# Designing a nanobody against ribosomal protein L14e

The target is L14e, a protein of the large (50S) ribosomal subunit. The site addressed here pairs the exposed edge of a β-strand with the face of a neighbouring, acid-rich helix.

Target sequence: MMDVGRVCTKIAGRDAGKKCVITEIIDDKYVMVDGECRARRVNINHLEPLDLVLKVNKSMSKEDIISAMKEAGLKLKERKRNQKELKQNKK

The binder is a 118-residue nanobody with this starting sequence: QVQLVETGGGLVQPGGSLKLSCAASGSAVSSYVTGWYRQAPGKQRELVATMFRSGNTYSEDSVKGRFTISRDNAKNTVYLQMNSLKPEDTAVYYCNAGPITRYSPDYWGQGTQVTVSS

Structure prediction before any mutation:
């Protein structure tokens, strides 16, 4: 069953093998995910659910979702920030 | 096992402030993901804020900028500083501790009433 907080492995596309978390149920076929992948709508047939459900919701940012995944013990690669964004955020 | 006791609730006018405390005993509070939830009459309990073991925090959009979760490991206590209170913040506030996952039961306090009324 696909439910909010479910950790999944993407099984198709360029993100195949990456871990993500369901943040919102859209309908019978589509969910919103975030995590190692970009936040996006995904067909449930492209996800393999794991036996791991996290305390997350749709209001959480990618940073919040990654924090929850790391807290659960998942080993993730952090996405490097754009150098331009880093310079703008230095103050 | 950890026991949690909330204090600091009360009656306050709109725009006012309260600071809730969650005193933990039995185990170090820093060993848990901790948080605050609230439940208004007739509504489901909802997450307010989370303190990860690392010290990173998360707050729901409805309270972001107004509520701040914090932790004092020496006092084994988690806090919720509540500013700019609104009538819709009226609820019983619960402290929670446990893993970030849902496969184990969490520990809960008994709750403290917060009422925001003119």
């Amino acid at each position: 069953m696909m439910d909010v907080g479910r950790v999944c492995t993407k099984i198709a596309g360029r993100d195949a093998g990456k871990k993500c978390v369901i943040t919102e149920i859209i309908d019978d076929k589509y969910v919103m995910v975030d995590g190692e992948c970009r936040a996006r709508r995904v067909n449930i047939n492209h996800l393999e659910p794991l036996d791991l459900v996290l305390k997350v919701n749709k209001s959480m940012s990618k940073e919040d979702i990654i924090s929850a995944m790391k807290e659960a013990g998942l080993k993730l690669k952090e996405r490097k920030r754009n150098q331009k964004e880093l310079k703008q955020n230095k103050k | 096992q950890v026991q949690l006791v909330e204090t600091g609730g009360g009656l306050v006018q709109p725009g006012g402030s309260l600071k809730l405390s969650c005193a933990a005993s039995g185990s170090a509070v820093s060993s848990y993901v901790t948080g605050w939830y609230r439940q208004a009459p007739g509504k489901q309990r909802e997450l307010v804020a989370t303190m990860f073991r690392s010290g990173n925090t998360y707050s729901e959009d409805s309270v972001k900028g107004r509520f701040t979760i914090s932790r004092d490991n020496a006092k084994n206590t988690v806090y919720l500083q509540m500013n700019s209170l609104k009538p819709e913040d009226t609820a019983v506030y619960y402290c929670n501790a446990g893993p970030i996952t849902r496969y184990s039961p969490d520990y809960w306090g008994q709750g403290t009433q917060v009422t925001v009324s003119s």

Numbering runs sequentially along each chain and follows no antibody scheme. At the start, the binder's CDR2 loop meets the target helix at Asp64, Ser67, Ala68 and Glu71, while CDR3 lies along target Leu52 to Lys55.

All structures and effects on binding described here come from computation, not from experiment. Each mutant is made from the best design so far, called the baseline, and compared with it.

## Asn56 to Tyr and Tyr58 to His

Mutating Asn56 to Tyr and Tyr58 to His in CDR2 is predicted to strongly favor binding. Asn56 only grazes target Ser67, whereas the larger Tyr56 rests on target Glu63, Asp64 and Ser67 and hydrogen-bonds to the side chain and backbone of Asp64. His58 keeps the old ring's contacts with target Met60 and Asp64 and adds its own hydrogen bond to Asp64. Binder Glu60 also gains one to target Ser59.

Covering more helix while offering donors to its carboxylate plausibly explains the gain, though neither mutation can be credited alone. Both enter the baseline.

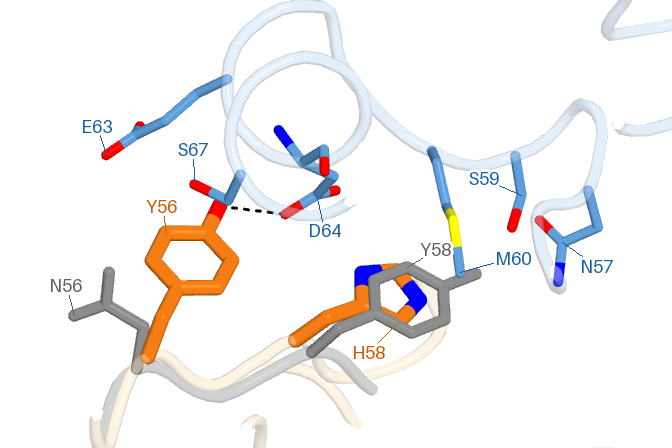
Asn56 to Tyr and Tyr58 to His, with old side chains in gray, new ones in orange, and target residues including Met60, Glu63, Asp64 and Ser67 in blue. The close-ups each come from a single predicted structure, whose polar contacts are dashed; a bond that most other predictions lack is treated as absent in the text.

## Tyr56 to Trp and Thr101 to Val

Tyr56 to Trp with Thr101 to Val makes for a worse predicted binder. Trp56 still hydrogen-bonds to target Asp64 and reaches target Asn89, but loses the tyrosine's packing on Asp64 and the bond to its backbone. Val101 settles against target Leu52, while binder Tyr103 moves from Leu52 to Val53 and gives up bonds to the target backbone at Asp51 and Leu52. Either loop could be responsible, and the baseline stays.

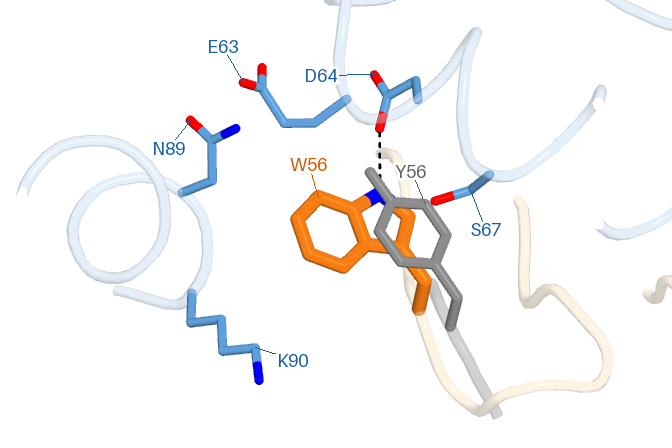
Tyr56 to Trp beside target Glu63, Asp64, Ser67 and Asn89.

## Thr57 to Glu and Gly98 to Lys

With Thr57 to Glu and Gly98 to Lys, computed affinity falls far below the baseline. Thr57 and Gly98 only brush target Asp64 and Lys55, respectively. The mutant docks differently, with Lys98 against target Ile11 and Glu57 lacking a steady partner. In the original arrangement, each new side chain would sit near a like charge, which may be why it is abandoned.

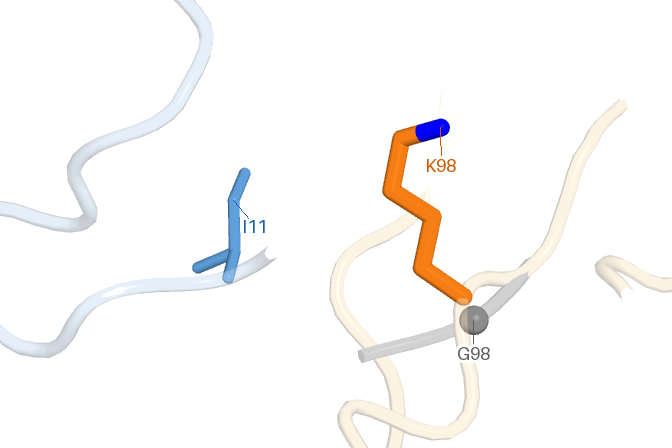
Gly98 to Lys near target Ile11, with the two binders superposed.

## Ile100 to Tyr and Arg102 to Gly

The mutant carrying Ile100 to Tyr and Arg102 to Gly is expected to bind much more weakly. In the baseline, Ile100 and Arg102 pair backbone to backbone with target Lys55 and Val53, respectively. The Ile100 side chain also nestles against target Ala68, Glu71 and Ala72, while Arg102 lies along the strand and bonds to the backbone of target Leu54 and Val56.

The mutant has no reliable modelled complex. Tyrosine may be too bulky for the spot by the alanines, and glycine removes the arginine's side chain while loosening the loop.

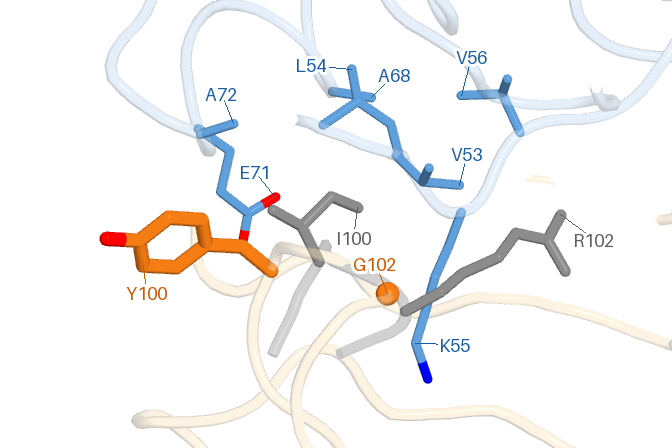
Ile100 to Tyr and Arg102 to Gly with target Val53 to Val56, Ala68, Glu71 and Ala72.

## Pro99 to Asp and Ile100 to Pro

For Pro99 to Asp with Ile100 to Pro, the predicted binding outlook is strongly negative. Both original residues hydrogen-bond to target Lys55 through their backbones, and the mutant cannot be placed with confidence. Proline has no amide hydrogen and restricts the chain, so at position 100 it probably disrupts strand pairing. The contribution of Asp99 is unresolved.

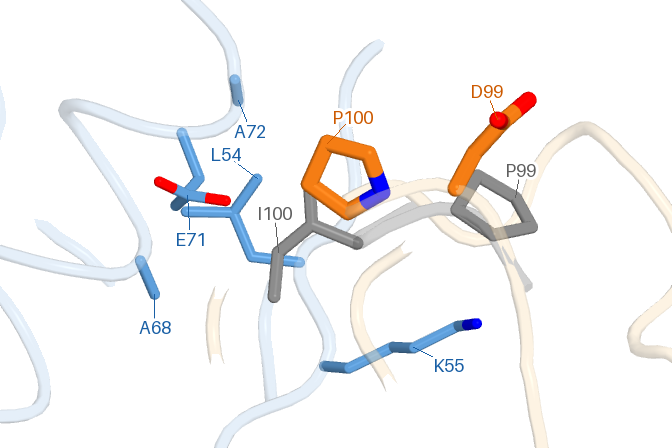
Pro99 to Asp and Ile100 to Pro near target Leu54, Lys55, Ala68, Glu71 and Ala72.

## Tyr56 to Arg and Asp106 to Ile

Changing Tyr56 to Arg and Asp106 to Ile disfavors modelled binding. Arg56 forms a salt bridge with target Asp64 and a hydrogen bond to target Ser61, but lacks the tyrosine's contacts with Ser67 and the Asp64 backbone. Ile106 forfeits the salt bridge to target Lys55, and binder Arg102 no longer lies against that lysine. The new contacts apparently fail to repay such losses.

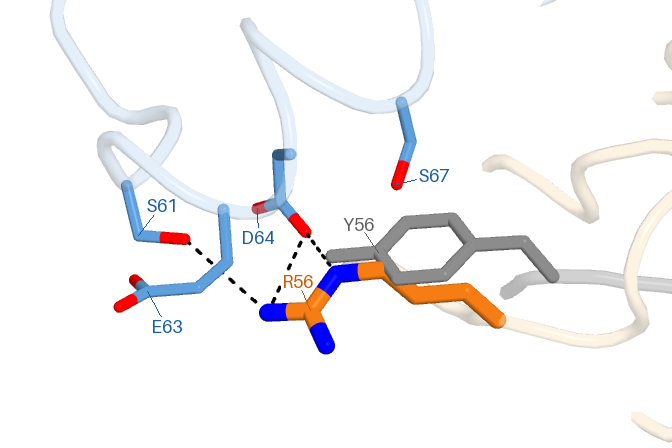
Tyr56 to Arg among target Ser61, Glu63, Asp64 and Ser67.

## Arg53 to Tyr and His58 to Arg

Arg53 to Tyr with His58 to Arg yields a far poorer predicted binder. Arg53 grips target Glu71 through a salt bridge, packing and hydrogen bonds, and His58 touches target Met60 and bonds to Asp64. No dependable pose emerges for the mutant. Losing the positive charge opposite Glu71 is a likely cost, although the long Arg58 may also fit badly.

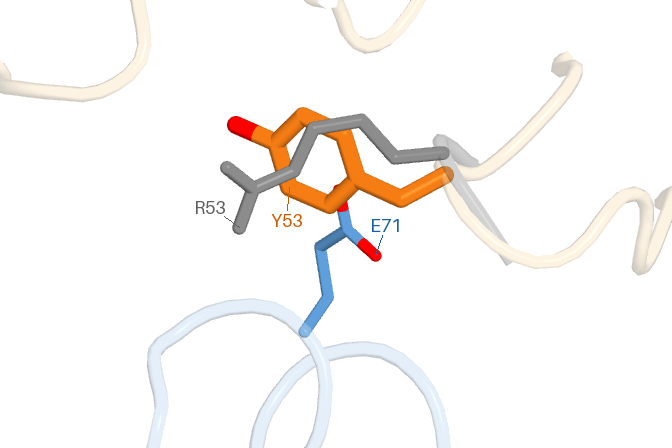
Arg53 to Tyr by target Glu71, with the mutant laid onto the baseline pose.

## Ala28 to Ser

With Ala28 to Ser, computed affinity roughly matches the baseline. This CDR1 position makes no lasting target contact with either side chain, so the added hydroxyl presumably has nothing to engage. Ala28 is retained.

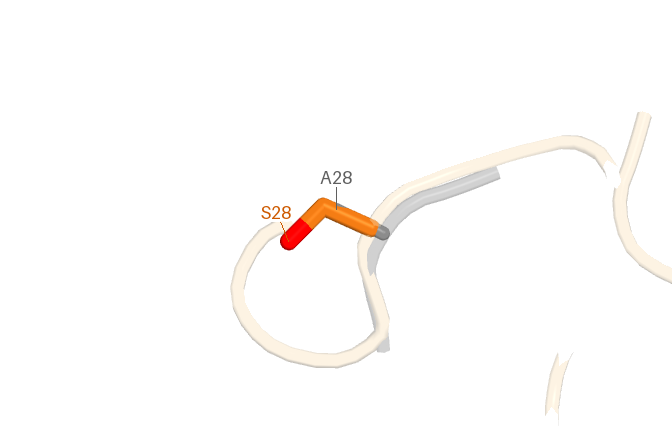
Ala28 to Ser, with no target residue near enough to draw.

## Phe52 to Ser and Gly98 to Pro

The Phe52 to Ser, Gly98 to Pro mutant is expected to bind far worse. Phe52 spreads its ring over target Ser67, Ala68 and Glu71, a surface that serine is too small to cover. Proline, meanwhile, constrains the CDR3 backbone next to target Lys55. Either could matter, and the mutant's placement is too uncertain to tell.

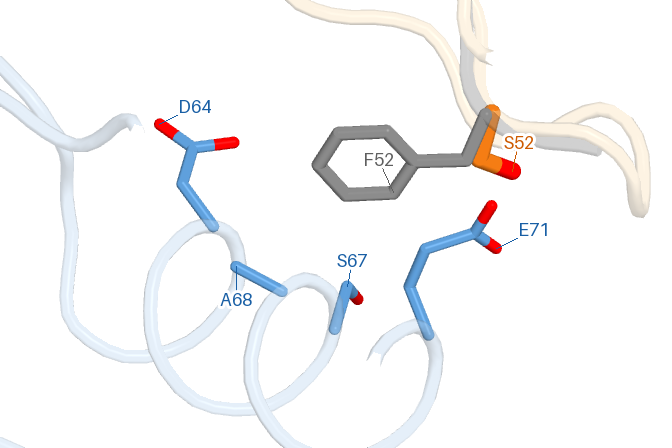
Phe52 to Ser, laid onto the baseline pose, with target Asp64, Ser67, Ala68 and Glu71.

## Ser54 to Pro and Tyr103 to Trp

The computed outlook for Ser54 to Pro with Tyr103 to Trp is much worse than the baseline. Ser54 only skims target Glu71, but Tyr103 leans on target Leu52 and hydrogen-bonds to the backbone from Asp51 to Val53. With no trustworthy mutant complex, explanations are tentative: proline may distort CDR2, and tryptophan adds bulk while removing a hydroxyl.

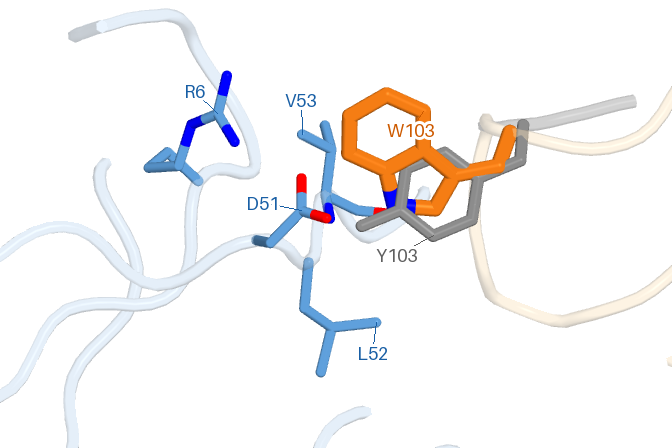
Tyr103 to Trp with target Arg6, Asp51, Leu52 and Val53.

## Gly98 to Ala

Gly98 to Ala alone is predicted to strongly disfavor binding. The glycine hardly touches target Lys55, yet adding a methyl group leaves no credible pose, so direct contacts do not explain the loss. CDR3 may need the space or the backbone angles that glycine allows. That would also fit the mutants containing Lys98 and Pro98.

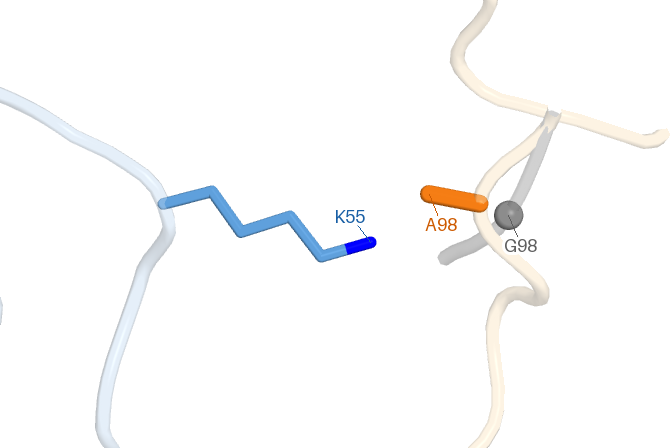
Gly98 to Ala near target Lys55, with the mutant laid onto the baseline pose.

## His58 to Ile

His58 to Ile makes for a better predicted binder. Isoleucine stays against target Asp64 but drops the histidine's hydrogen bond to it and the contact with target Met60. These contacts do not account for the gain, though they suggest that a hydrogen bond from position 58 is dispensable. Ile58 joins Tyr56 in the baseline.

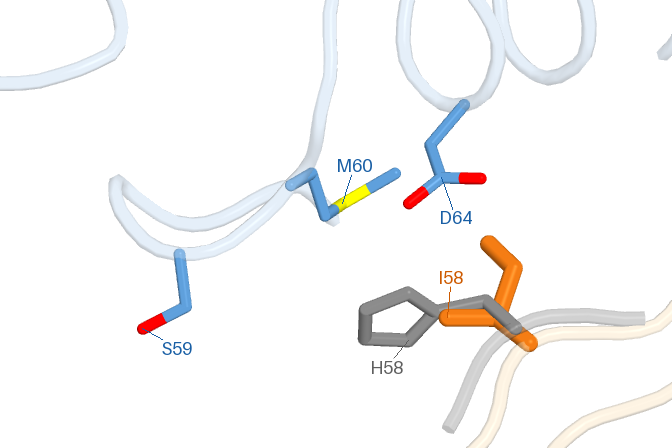
His58 to Ile beside target Ser59, Met60 and Asp64.

## Phe52 to His and Tyr103 to Val

With Phe52 to His and Tyr103 to Val, modelled affinity drops sharply, and the binder's position becomes uncertain. Histidine offers a smaller, more polar ring to the patch around target Ala68. Valine lacks the reach and hydroxyl that Tyr103 brings to target Asp51, Leu52 and Val53. Both original aromatics may matter, but neither is mutated alone.

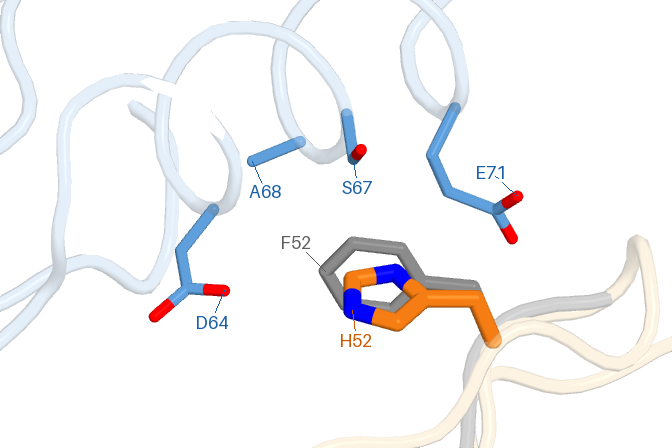
Phe52 to His, laid onto the baseline pose, with target Asp64, Ser67, Ala68 and Glu71.

## Ile58 to His and Thr101 to Tyr

The mutant with Ile58 to His and Thr101 to Tyr is expected to bind about as well as the baseline. His58 recovers its contact with target Met60 and its bond to Asp64. Tyr101 lies on target Leu52 and Leu54, which threonine only brushes, and binder Arg102 and Tyr103 rearrange their contacts. Since histidine is the less favored residue at 58, Tyr101 may be compensating. The baseline keeps Ile58 and Thr101.

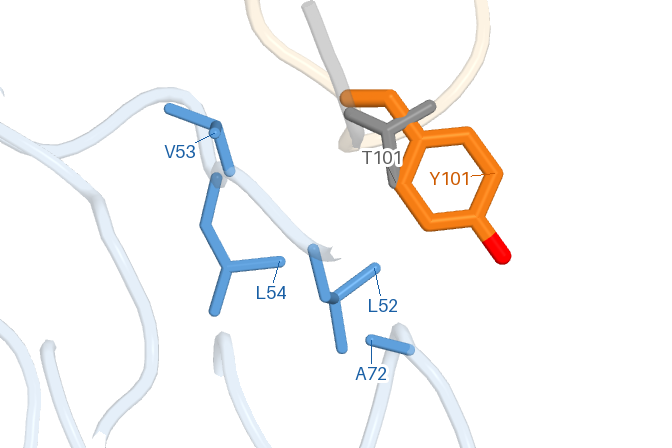
Thr101 to Tyr with target Leu52, Val53, Leu54 and Ala72.

## Pro105 to Glu and Asp106 to Glu

For Pro105 to Glu with Asp106 to Glu, the predicted binding outlook is positive. Glu106 preserves the salt bridge to target Lys55 and, being a methylene longer, also packs against it. Position 105 has no steady target contact before or after. Binder Arg102 gains a bond to the backbone of target Val4, and Tyr103 trades its contacts with target Asp51 and Leu52 for a bond to Asp3 and packing on Val53.

The longer acid, a loop freed of proline, or both could be responsible. Both mutations are carried forward.

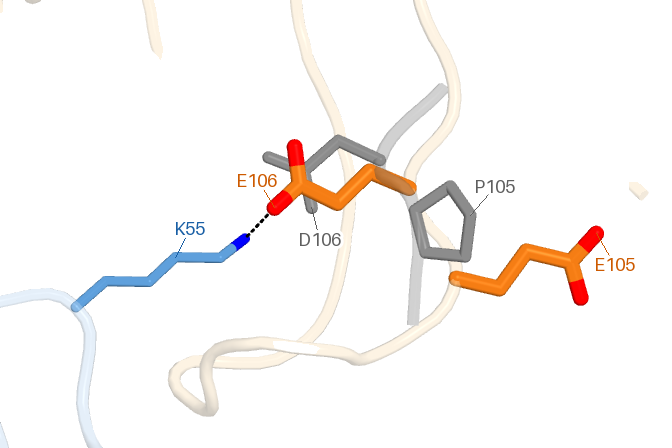
Pro105 to Glu and Asp106 to Glu with target Lys55.

## Arg53 to Tyr and Tyr56 to Phe

Mutating Arg53 to Tyr and Tyr56 to Phe heavily disfavors computed binding. Tyr53 scarcely reaches target Glu71, and the salt bridge is gone. Phe56, lacking a hydroxyl, makes no bonds to target Asp64 and sits on Ser67 and Glu71. The binder shifts, with Val33 moving from target Glu71 to Lys55 and Pro99 losing its bond to that lysine. Removing both polar anchors on the helix probably lets it slide, and neither mutation is kept.

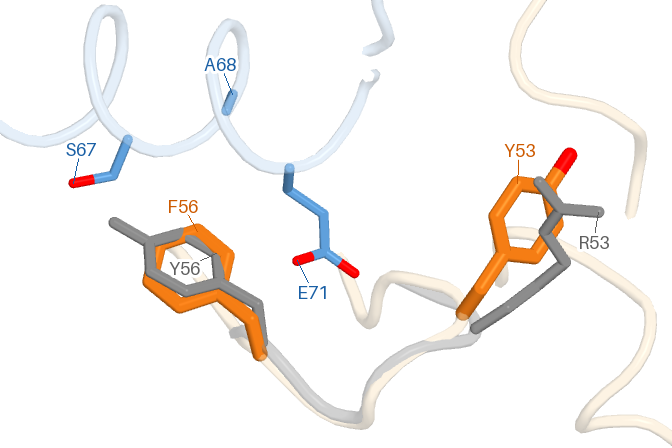
Arg53 to Tyr and Tyr56 to Phe near target Ser67, Ala68 and Glu71, with the two binders superposed.

## The resulting design

The best design carries Asn56 to Tyr, Tyr58 to Ile, Pro105 to Glu and Asp106 to Glu. It is predicted to bind far better than the start, and its interface is modelled with confidence.

Final sequence: QVQLVETGGGLVQPGGSLKLSCAASGSAVSSYVTGWYRQAPGKQRELVATMFRSGYTISEDSVKGRFTISRDNAKNTVYLQMNSLKPEDTAVYYCNAGPITRYSEEYWGQGTQVTVSS

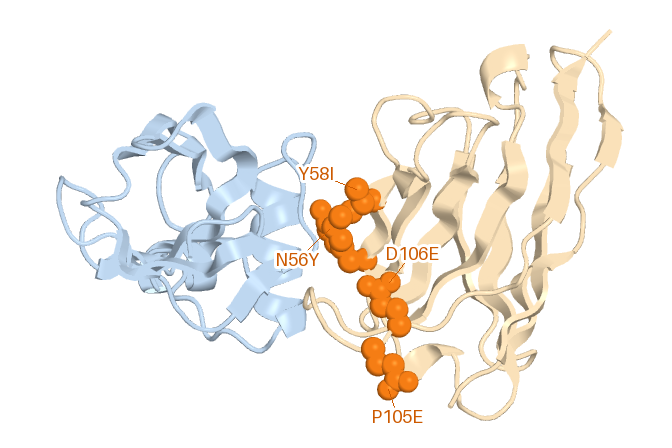
The final complex, with the target in pale blue, the binder in pale orange and side chains that differ from the start as orange spheres.

## What this target wants

On the helix, the predictions favor a nonpolar ring at binder position 52 over target Ala68, arginine at 53 opposite target Glu71, and tyrosine at 56 to pack on and hydrogen-bond with target Asp64. At binder position 58, isoleucine is preferred to histidine.

Along the strand, they favor a CDR3 that keeps Gly98, Pro99 and the backbone pairing of Ile100 and Arg102, with an aliphatic side chain at 100, a long hydrogen-bond donor at 102 and tyrosine at 103. Target Lys55 is best met by an acid at binder position 106, with Glu105 and Glu106 together the preferred combination.

The clearest thing to avoid is a side chain at binder position 98. Evidence from paired mutations also argues against proline at 100, smaller residues at 52, 102 or 103, replacing Tyr56, and removing the charges that face target Glu71 and Lys55.